Student: How does a binder grip a helix whose greasy side chains lie among charged ones? That is the problem posed by this site on the host attachment protein from Paracoccaceae.

The target, possibly one domain of the protein: MRLPNKAGVIVADGEKYLVLRNHGEGFRIDLRVEETRSEPNPSHSAELGSDRPGRFPRPASSARETVEETDWKRLAKEVFATSLAEHVNRAVKGGDFKKLVIVADARTLGVLRSRFDDRARSAILHEIEGDYTRHTLPDITTMLNRAE

The starting minibinder, 93 residues long: QAEKAAEEVLEAIDAIIELLYELFFKIQRKFKKNKGASGPDRKIEKRRLEILYYLFQYLLEEKRRIEEEEEREKKKKKKKKRKKKKGKKKKKQ

The two are predicted to dock like this:
Amino acid sequence: MRLPNKAGVIVADGEKYLVLRNHGEGFRIDLRVEETRSEPNPSHSAELGSDRPGRFPRPASSARETVEETDWKRLAKEVFATSLAEHVNRAVKGGDFKKLVIVADARTLGVLRSRFDDRARSAILHEIEGDYTRHTLPDITTMLNRAE
Amino acid sequence: QAEKAAEEVLEAIDAIIELLYELFFKIQRKFKKNKGASGPDRKIEKRRLEILYYLFQYLLEEKRRIEEEEEREKKKKKKKKRKKKKGKKKKKQ
Repeated sequence: MRLPNKAGVIVADGEKYLVLRNHGEGFRIDLRVEETRSEPNPSHSAELGSDRPGRFPRPASSARETVEETDWKRLAKEVFATSLAEHVNRAVKGGDFKKLVIVADARTLGVLRSRFDDRARSAILHEIEGDYTRHTLPDITTMLNRAE
Repeated sequence: QAEKAAEEVLEAIDAIIELLYELFFKIQRKFKKNKGASGPDRKIEKRRLEILYYLFQYLLEEKRRIEEEEEREKKKKKKKKRKKKKGKKKKKQ
């Protein structure tokens, strides 16, 4: 994609985000990190969700504790994503970003979309689904170049 | 004057939301450290997380409501200003 100079790129999931700045222009993308934030969430392997109940054998013990932990992980991810959206709203209002690209997993994008104000929405060039928080800057740059 | 008062309320709400965010994750970290513990202390921490979550969501919704009211009041003031410039007088009987 073409990316303006000084455009922001927010790369997020439910526990971590990167704020990147494009120092290049057009098709020559040059991303540099401006900010990182991580919250300590219980997010080590998220293999158990409530997305598909009843398909897996259930362990005989601790099923209630497993469900409660999954609920708190989800709520914590929602609070984190909501706070990110409010941070973006303030940053756009304050003039820190004129144009933005948002890269996040589907659940995080859903929360962000519900919380962006009109100014932030107007500044967003693209929303890209994917969790790239653990990818390198060259990998993220390659992904952006493939996106239209 | 009314715009300044609404702006001050929104700033106060933002400060409270930030505090609730910090408290939520502070208690959530403590809740994780006590994962193997049982008894009333863990139940209290869970209840506190629930309260902080709902207060956080409630204040965000209240902020949105206030912002929408401010936009409506701005539109009303613009329409009233335009009517005064046209010099139209309305009589009601």

Tutor: It has to cover the nonpolar surface while leaving the charges access to water or a partner. At the start, the binder's two helices lie over target Trp72, Leu75, Ala76 and Val79, with target Glu39, Glu78, Glu86 and Arg115 around them. Every verdict on binding here, like every structure, comes from computation rather than measurement. We'll call the best design so far the template; each new design is made from it and compared with it.

Student: In which direction do the binder substitutions Tyr21Arg, Phe25Tyr and Lys35Phe push binding?

Tutor: Downward, by prediction. On the binder's first helix, Tyr21 and Phe25 both lie against target Val79, while loop residue Lys35 pairs with target Glu69. Adding a charge and a hydroxyl near nonpolar surface may be costly, but the variant has no reliable pose in which to check that.

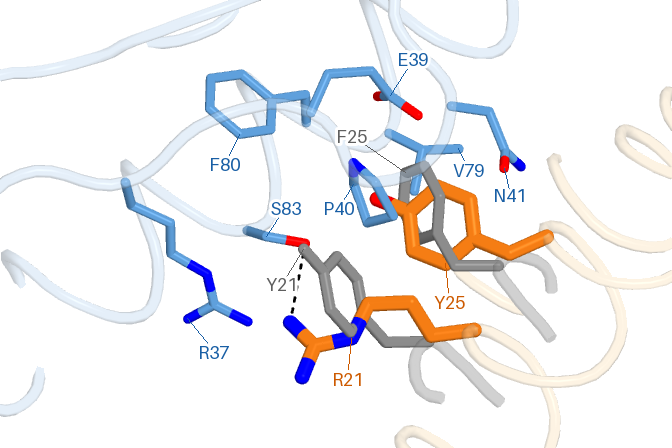
Phe25Tyr and Tyr21Arg, with old side chains in gray, new ones in orange, and target residues including Glu39, Val79 and Phe80 in blue. The close-ups each come from a single predicted structure, whose polar contacts are dashed; some don't hold up in repeat predictions, and the text doesn't count them.

Student: How should the design with Glu50Asp, Tyr53Leu and Phe56Met rank against the template?

Tutor: Far below it in predicted binding. On the binder's second helix, Tyr53 covers target Leu75 and Val79 and hydrogen-bonds to Glu78. Binder Phe56 covers target Val79 and Thr82, whereas Glu50 only grazes the target. The new placement is uncertain, but losing two broad rings is a plausible cause.

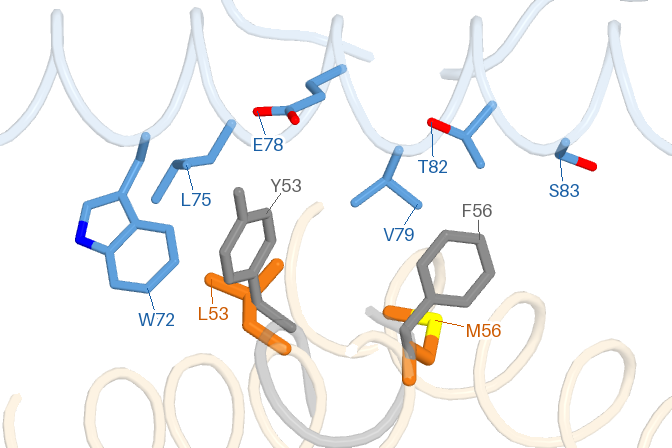
Tyr53Leu and Phe56Met overlaid on the template's pose, near target Leu75, Glu78, Val79 and Thr82.

Student: Assume Phe24Lys and Glu50Ile are introduced. Is binding predicted to drop?

Tutor: Yes, it's predicted to drop steeply. Binder Phe24 rests on target Ala76 and Val79, which offer nothing to offset a lysine's charge. That makes it the likelier culprit, though the two substitutions aren't separated and no dependable pose emerges.

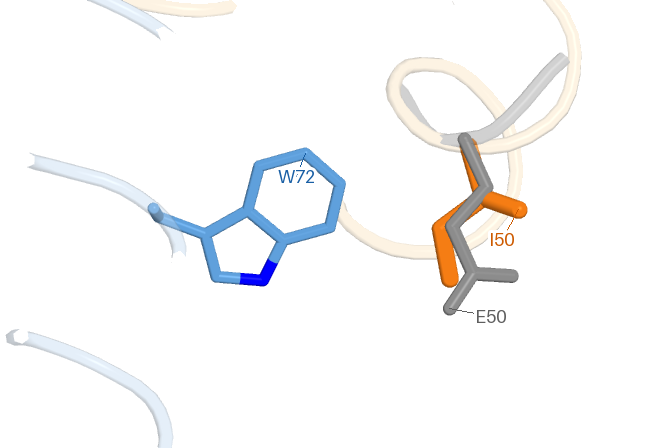
Glu50Ile overlaid on the template's pose, beside target Trp72.

Student: How's binding affected by Arg29Gly, Gln57Leu and Lys90Arg?

Tutor: Positively, in the prediction, so this becomes the template. Gly29 gives up a salt bridge to target Glu39, Leu57 trades a hydrogen bond to target Arg115 for light contact there and at Thr82, and binder position 90 has no lasting partner. Meanwhile, binder Gln28 and the Phe25 backbone gain hydrogen bonds to target Asn41, Phe24 reaches target Leu75, and Tyr21 leaves target Arg37. Removing the bulky arginine may let the first helix settle against the target's loop, but no single substitution can take the credit.

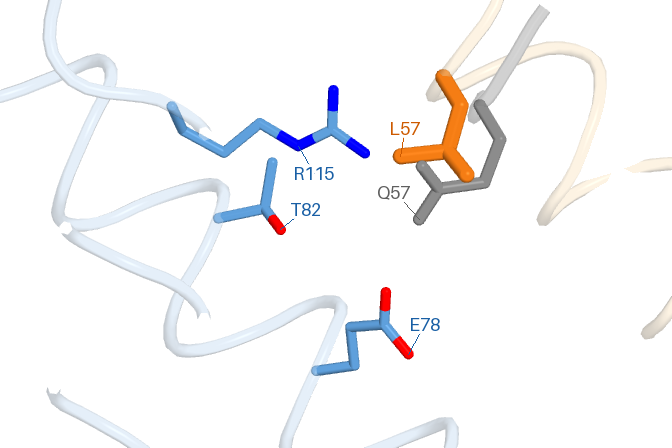
Gln57Leu with target Glu78, Thr82 and Arg115.

Student: Which way do Phe25Leu, Leu49Gln and Glu50Thr push binding?

Tutor: Sharply downward, as computed. Binder Phe25 spans target Glu39, Pro40, Ala76 and Val79, and binder Leu49 and Glu50 lean on target Trp72. A smaller side chain at 25 and a polar one at 49 could weaken both patches, though the variant can't be placed with confidence.

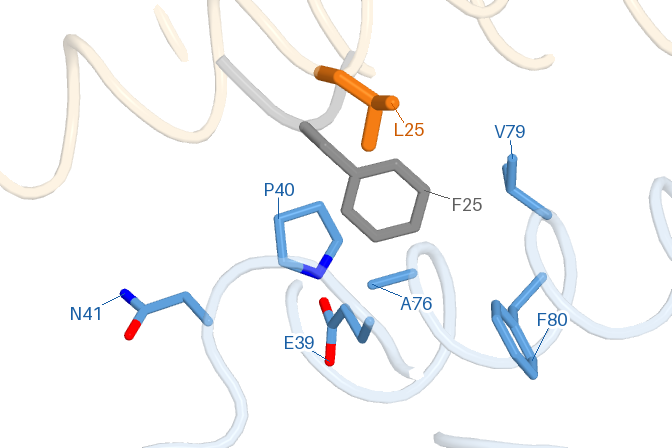
Phe25Leu among target Glu39, Pro40, Ala76, Val79 and Phe80.

Student: Where does the design with Gly29Ser, Leu49Thr and Arg64Phe rank?

Tutor: Far below the template in modelled binding. Binder Gly29 only brushes target Asn41, and Arg64 brushes target Ser114 and Phe116. Leu49 has the firmest contact, with target Trp72, and a short, polar threonine may cover that ring poorly. Without a trustworthy pose, this remains an inference.

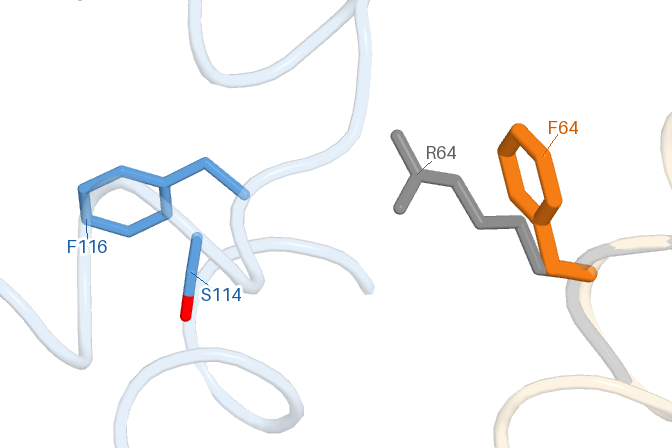
Arg64Phe overlaid on the template's pose, near target Ser114 and Phe116.

Student: Suppose we introduce Phe31Met, Lys32Arg and Lys35Phe. Is binding predicted to drop?

Tutor: No, it's predicted to stay level, and the template stands. Met31 still meets target Trp72, Arg32 keeps a hydrogen bond to the backbone of target Asn41, and Phe35 lies against target Glu69 where lysine forms a salt bridge. That bridge appears dispensable.

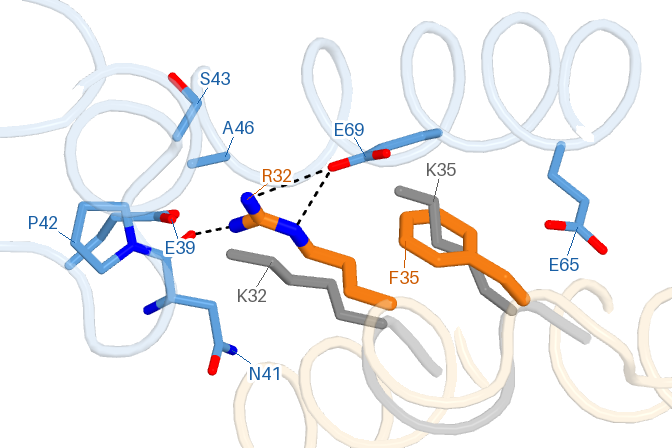
Lys32Arg and Lys35Phe with target Asn41, Pro42 and Glu69.

Student: How's binding affected by Phe56Tyr and Leu60Val?

Tutor: Positively, by prediction, and both are carried forward. Tyr56 keeps the ring on target Val79 and Thr82 and adds a hydrogen bond to the backbone of target Ser83. Val60 touches target Thr82 as well as Glu86, the leucine's partner. Either the hydroxyl or the compact branched side chain could be responsible.

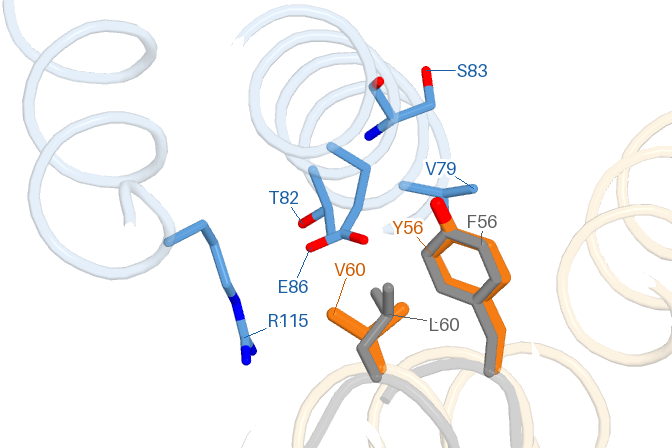
Phe56Tyr and Leu60Val with target Val79, Thr82, Ser83 and Glu86.

Student: In which direction do Phe31Trp and Lys32Trp move binding?

Tutor: Neither; predicted binding stays put, and so does the template. Trp31 retains contact with target Trp72. Trp32 loses the lysine's hydrogen bonds to the backbone of target Asn41 and Pro42 and rests on target Lys73 instead. This end of the first helix seems to accept bulk without profiting from it.

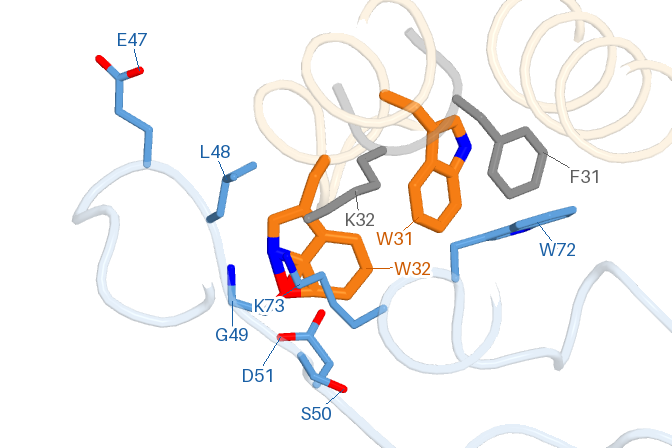
Lys32Trp and Phe31Trp with target residues including Trp72 and Lys73.

Student: How should the Glu61Gln design rank against the template?

Tutor: Level in predicted binding, so it isn't kept. The neutral amide loses a salt bridge to target Arg115, while binder Lys46 picks up contact with target Glu68. Charge pairs at an interface's edge often contribute little because water competes for them, which may apply here.

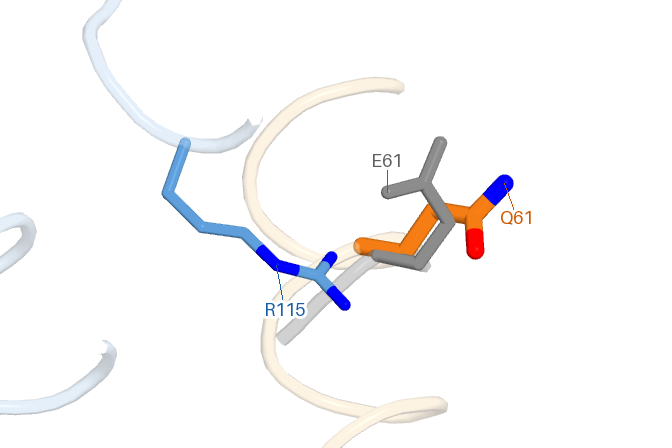
Glu61Gln beside target Arg115.

Student: Assume Phe24Leu is introduced. Is binding expected to drop?

Tutor: Yes, a large drop is predicted, and the pose becomes unreliable. Binder Phe24 reaches across target Leu75, Ala76 and Val79, and here the substitution stands alone. Leucine is also hydrophobic, so greasiness apparently isn't enough. The ring's size and flat shape probably matter, which also fits the earlier design with lysine there.

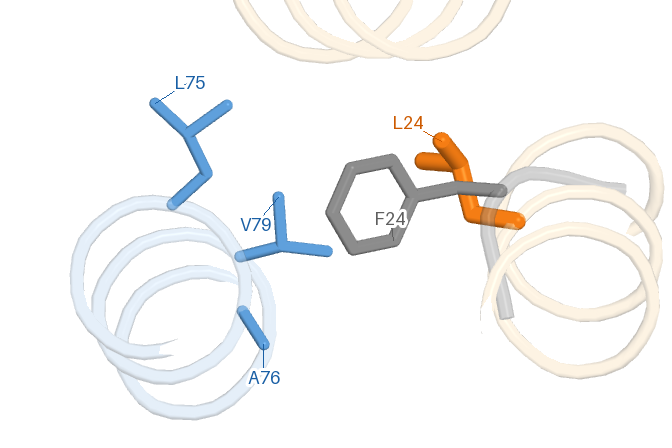
Phe24Leu overlaid on the template's pose, against target Leu75, Ala76 and Val79.

Student: How's binding affected by Gly36Asn?

Tutor: It isn't, really, according to the prediction. This binder loop glycine just skims target Glu65, and asparagine finds no lasting partner, so little seems to be at stake. Glycine stays.

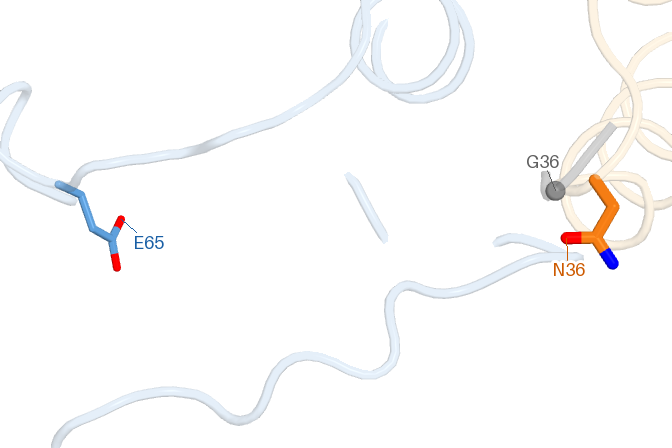
Gly36Asn with target Glu65.

Student: Which way do Lys35His, Tyr53Lys and Val60His push binding?

Tutor: Downward, as modelled. His35 loses the salt bridge to target Glu69, and His60 loses contact with target Thr82. Lys53 still runs along target Leu75 and Val79 and even pairs with Glu78. A flexible chain may cover that surface less well than a ring, though the histidines could share the blame.

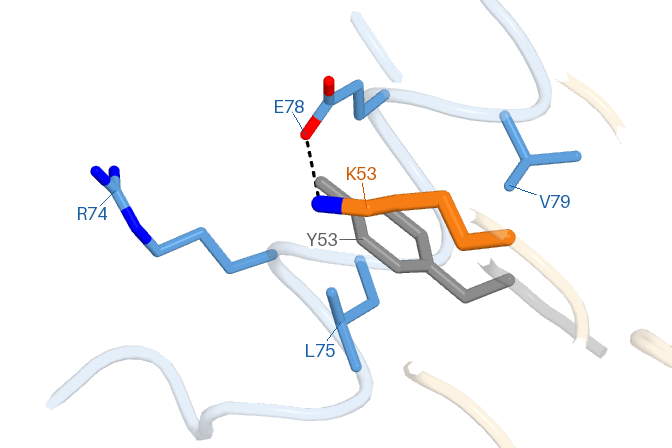
Tyr53Lys with target Arg74, Leu75, Glu78 and Val79.

Student: Where should the Gln28Ile design rank?

Tutor: Above the template in predicted binding, and it takes over that role. Binder Gln28 hydrogen-bonds to target Asn41 and touches Trp72; isoleucine gives up the bond and nestles against target Trp72 and Ala76. Binder Phe25 also gains target Phe80, and binder Lys32 pairs with target Glu39. Extending the nonpolar cluster seems worth more than the hydrogen bond.

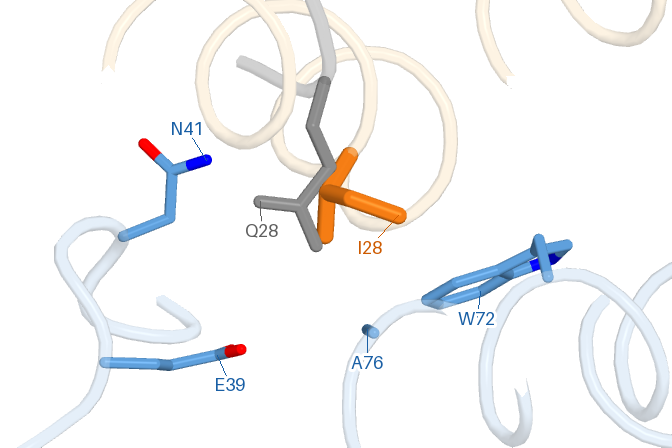
Gln28Ile with target Glu39, Asn41, Trp72 and Ala76.

Student: Suppose Tyr53His and Arg64His go in. Is binding predicted to drop?

Tutor: No, it's predicted to hold steady, and neither is adopted. His53 preserves contact with target Leu75 and Val79 and the hydrogen bond to Glu78, so a smaller polar ring seems adequate. Binder position 64 exchanges hydrogen bonds to the backbone of target Arg115 and Phe116 for one to target Glu86, perhaps an even trade.

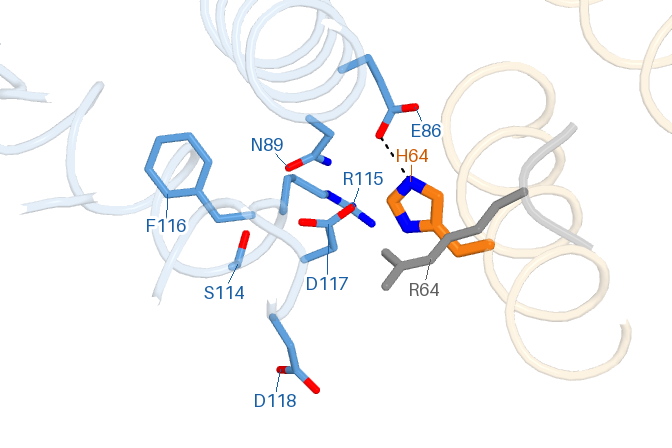
Arg64His with target Glu86, Arg115, Phe116 and Asp117.

Student: How's binding affected by Tyr21Ala and Phe25Met?

Tutor: Very negatively, in the prediction. Binder Tyr21 covers target Pro40, Val79 and Ser83, a surface alanine hardly reaches. Met25 keeps target Ala76, Val79 and Phe80 but loses the loop from Glu39 to Asn41. The binder shifts, and a salt bridge gained between its Glu18 and target Arg90 doesn't rescue it. Together, the rings may brace it against both helix and loop.

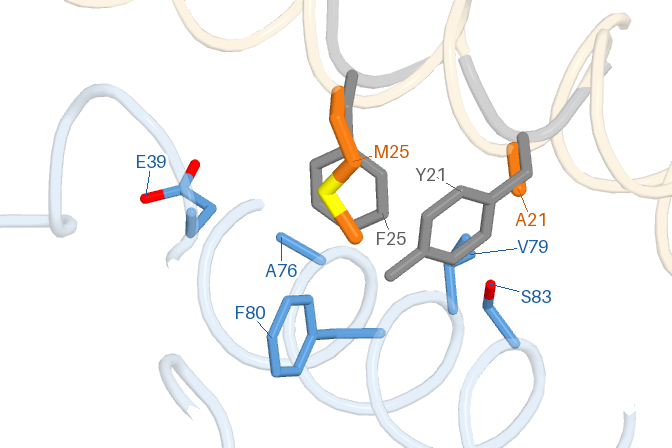
Phe25Met and Tyr21Ala, with the template overlaid on the new pose, near target Glu39, Ala76, Val79, Phe80 and Ser83.

Student: In which direction do Glu11Ala, Asp14Met and Tyr53His push binding?

Tutor: Nowhere; computed binding stays about the same, and the template is unchanged. Binder position 11 has no steady partner either way, and Met14 only grazes target Arg90. His53 loses target Val79 this time but holds Leu75 and the bond to Glu78, again suggesting it can stand in for tyrosine.

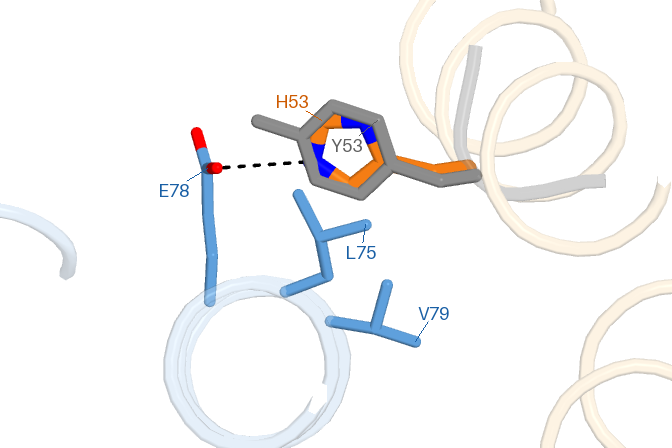
Tyr53His with target Leu75, Glu78 and Val79.

Student: How should the design with Asn34Val and Glu71Tyr rank?

Tutor: Level with the template in predicted binding, so neither is retained. Binder loop position 34 makes no stable contact before or after. Tyr71 forfeits the glutamate's salt bridge to target Arg119, apparently another peripheral pair of little value.

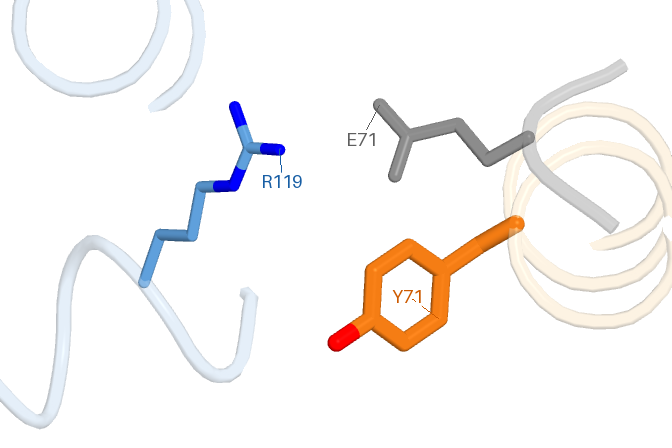
Glu71Tyr with target Arg119.

Student: Which design is best overall?

Tutor: The one carrying Gln28Ile, Arg29Gly, Phe56Tyr, Gln57Leu, Leu60Val and Lys90Arg. It is predicted to bind far better than the start, with a confidently modelled interface.

Its sequence: QAEKAAEEVLEAIDAIIELLYELFFKIIGKFKKNKGASGPDRKIEKRRLEILYYLYLYLVEEKRRIEEEEEREKKKKKKKKRKKKKGKKRKKQ

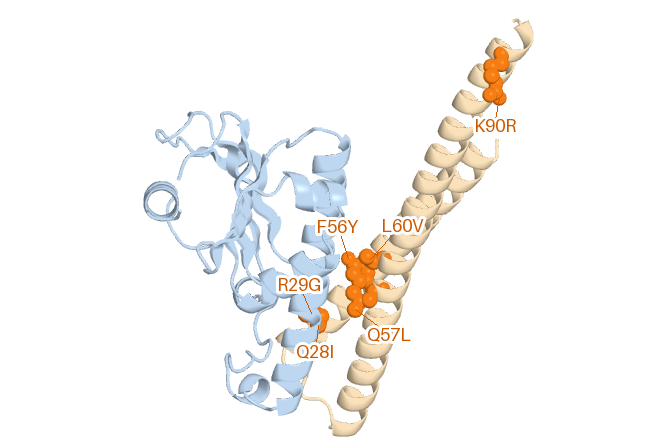
The final complex, with the target pale blue, the binder pale orange, and side chains that differ from the start as orange spheres.

Student: So what does this target want from a binder?

Tutor: The predictions favor broad nonpolar coverage of target Trp72, Leu75, Ala76 and Val79. On the binder's first helix, the clearest evidence supports phenylalanine at 24 and isoleucine at 28, since each position is changed alone. Grouped substitutions also point to aromatic rings at 21 and 25. On the second helix, they favor leucine at 49, a hydrogen-bonding ring at 53, and Tyr56 together with Val60, although the Tyr56 hydrogen bond is absent from the final model. Binder Gly29 and Leu57 are supported only as part of their group.

The predictions argue against shrinking the first helix's central rings or putting charged or small polar side chains on the nonpolar patch. Binder positions 31, 32 and 34 to 36 tolerate the replacements tried, and the salt bridges from 35, 61 and 71 appear to matter much less than a close fit at the center.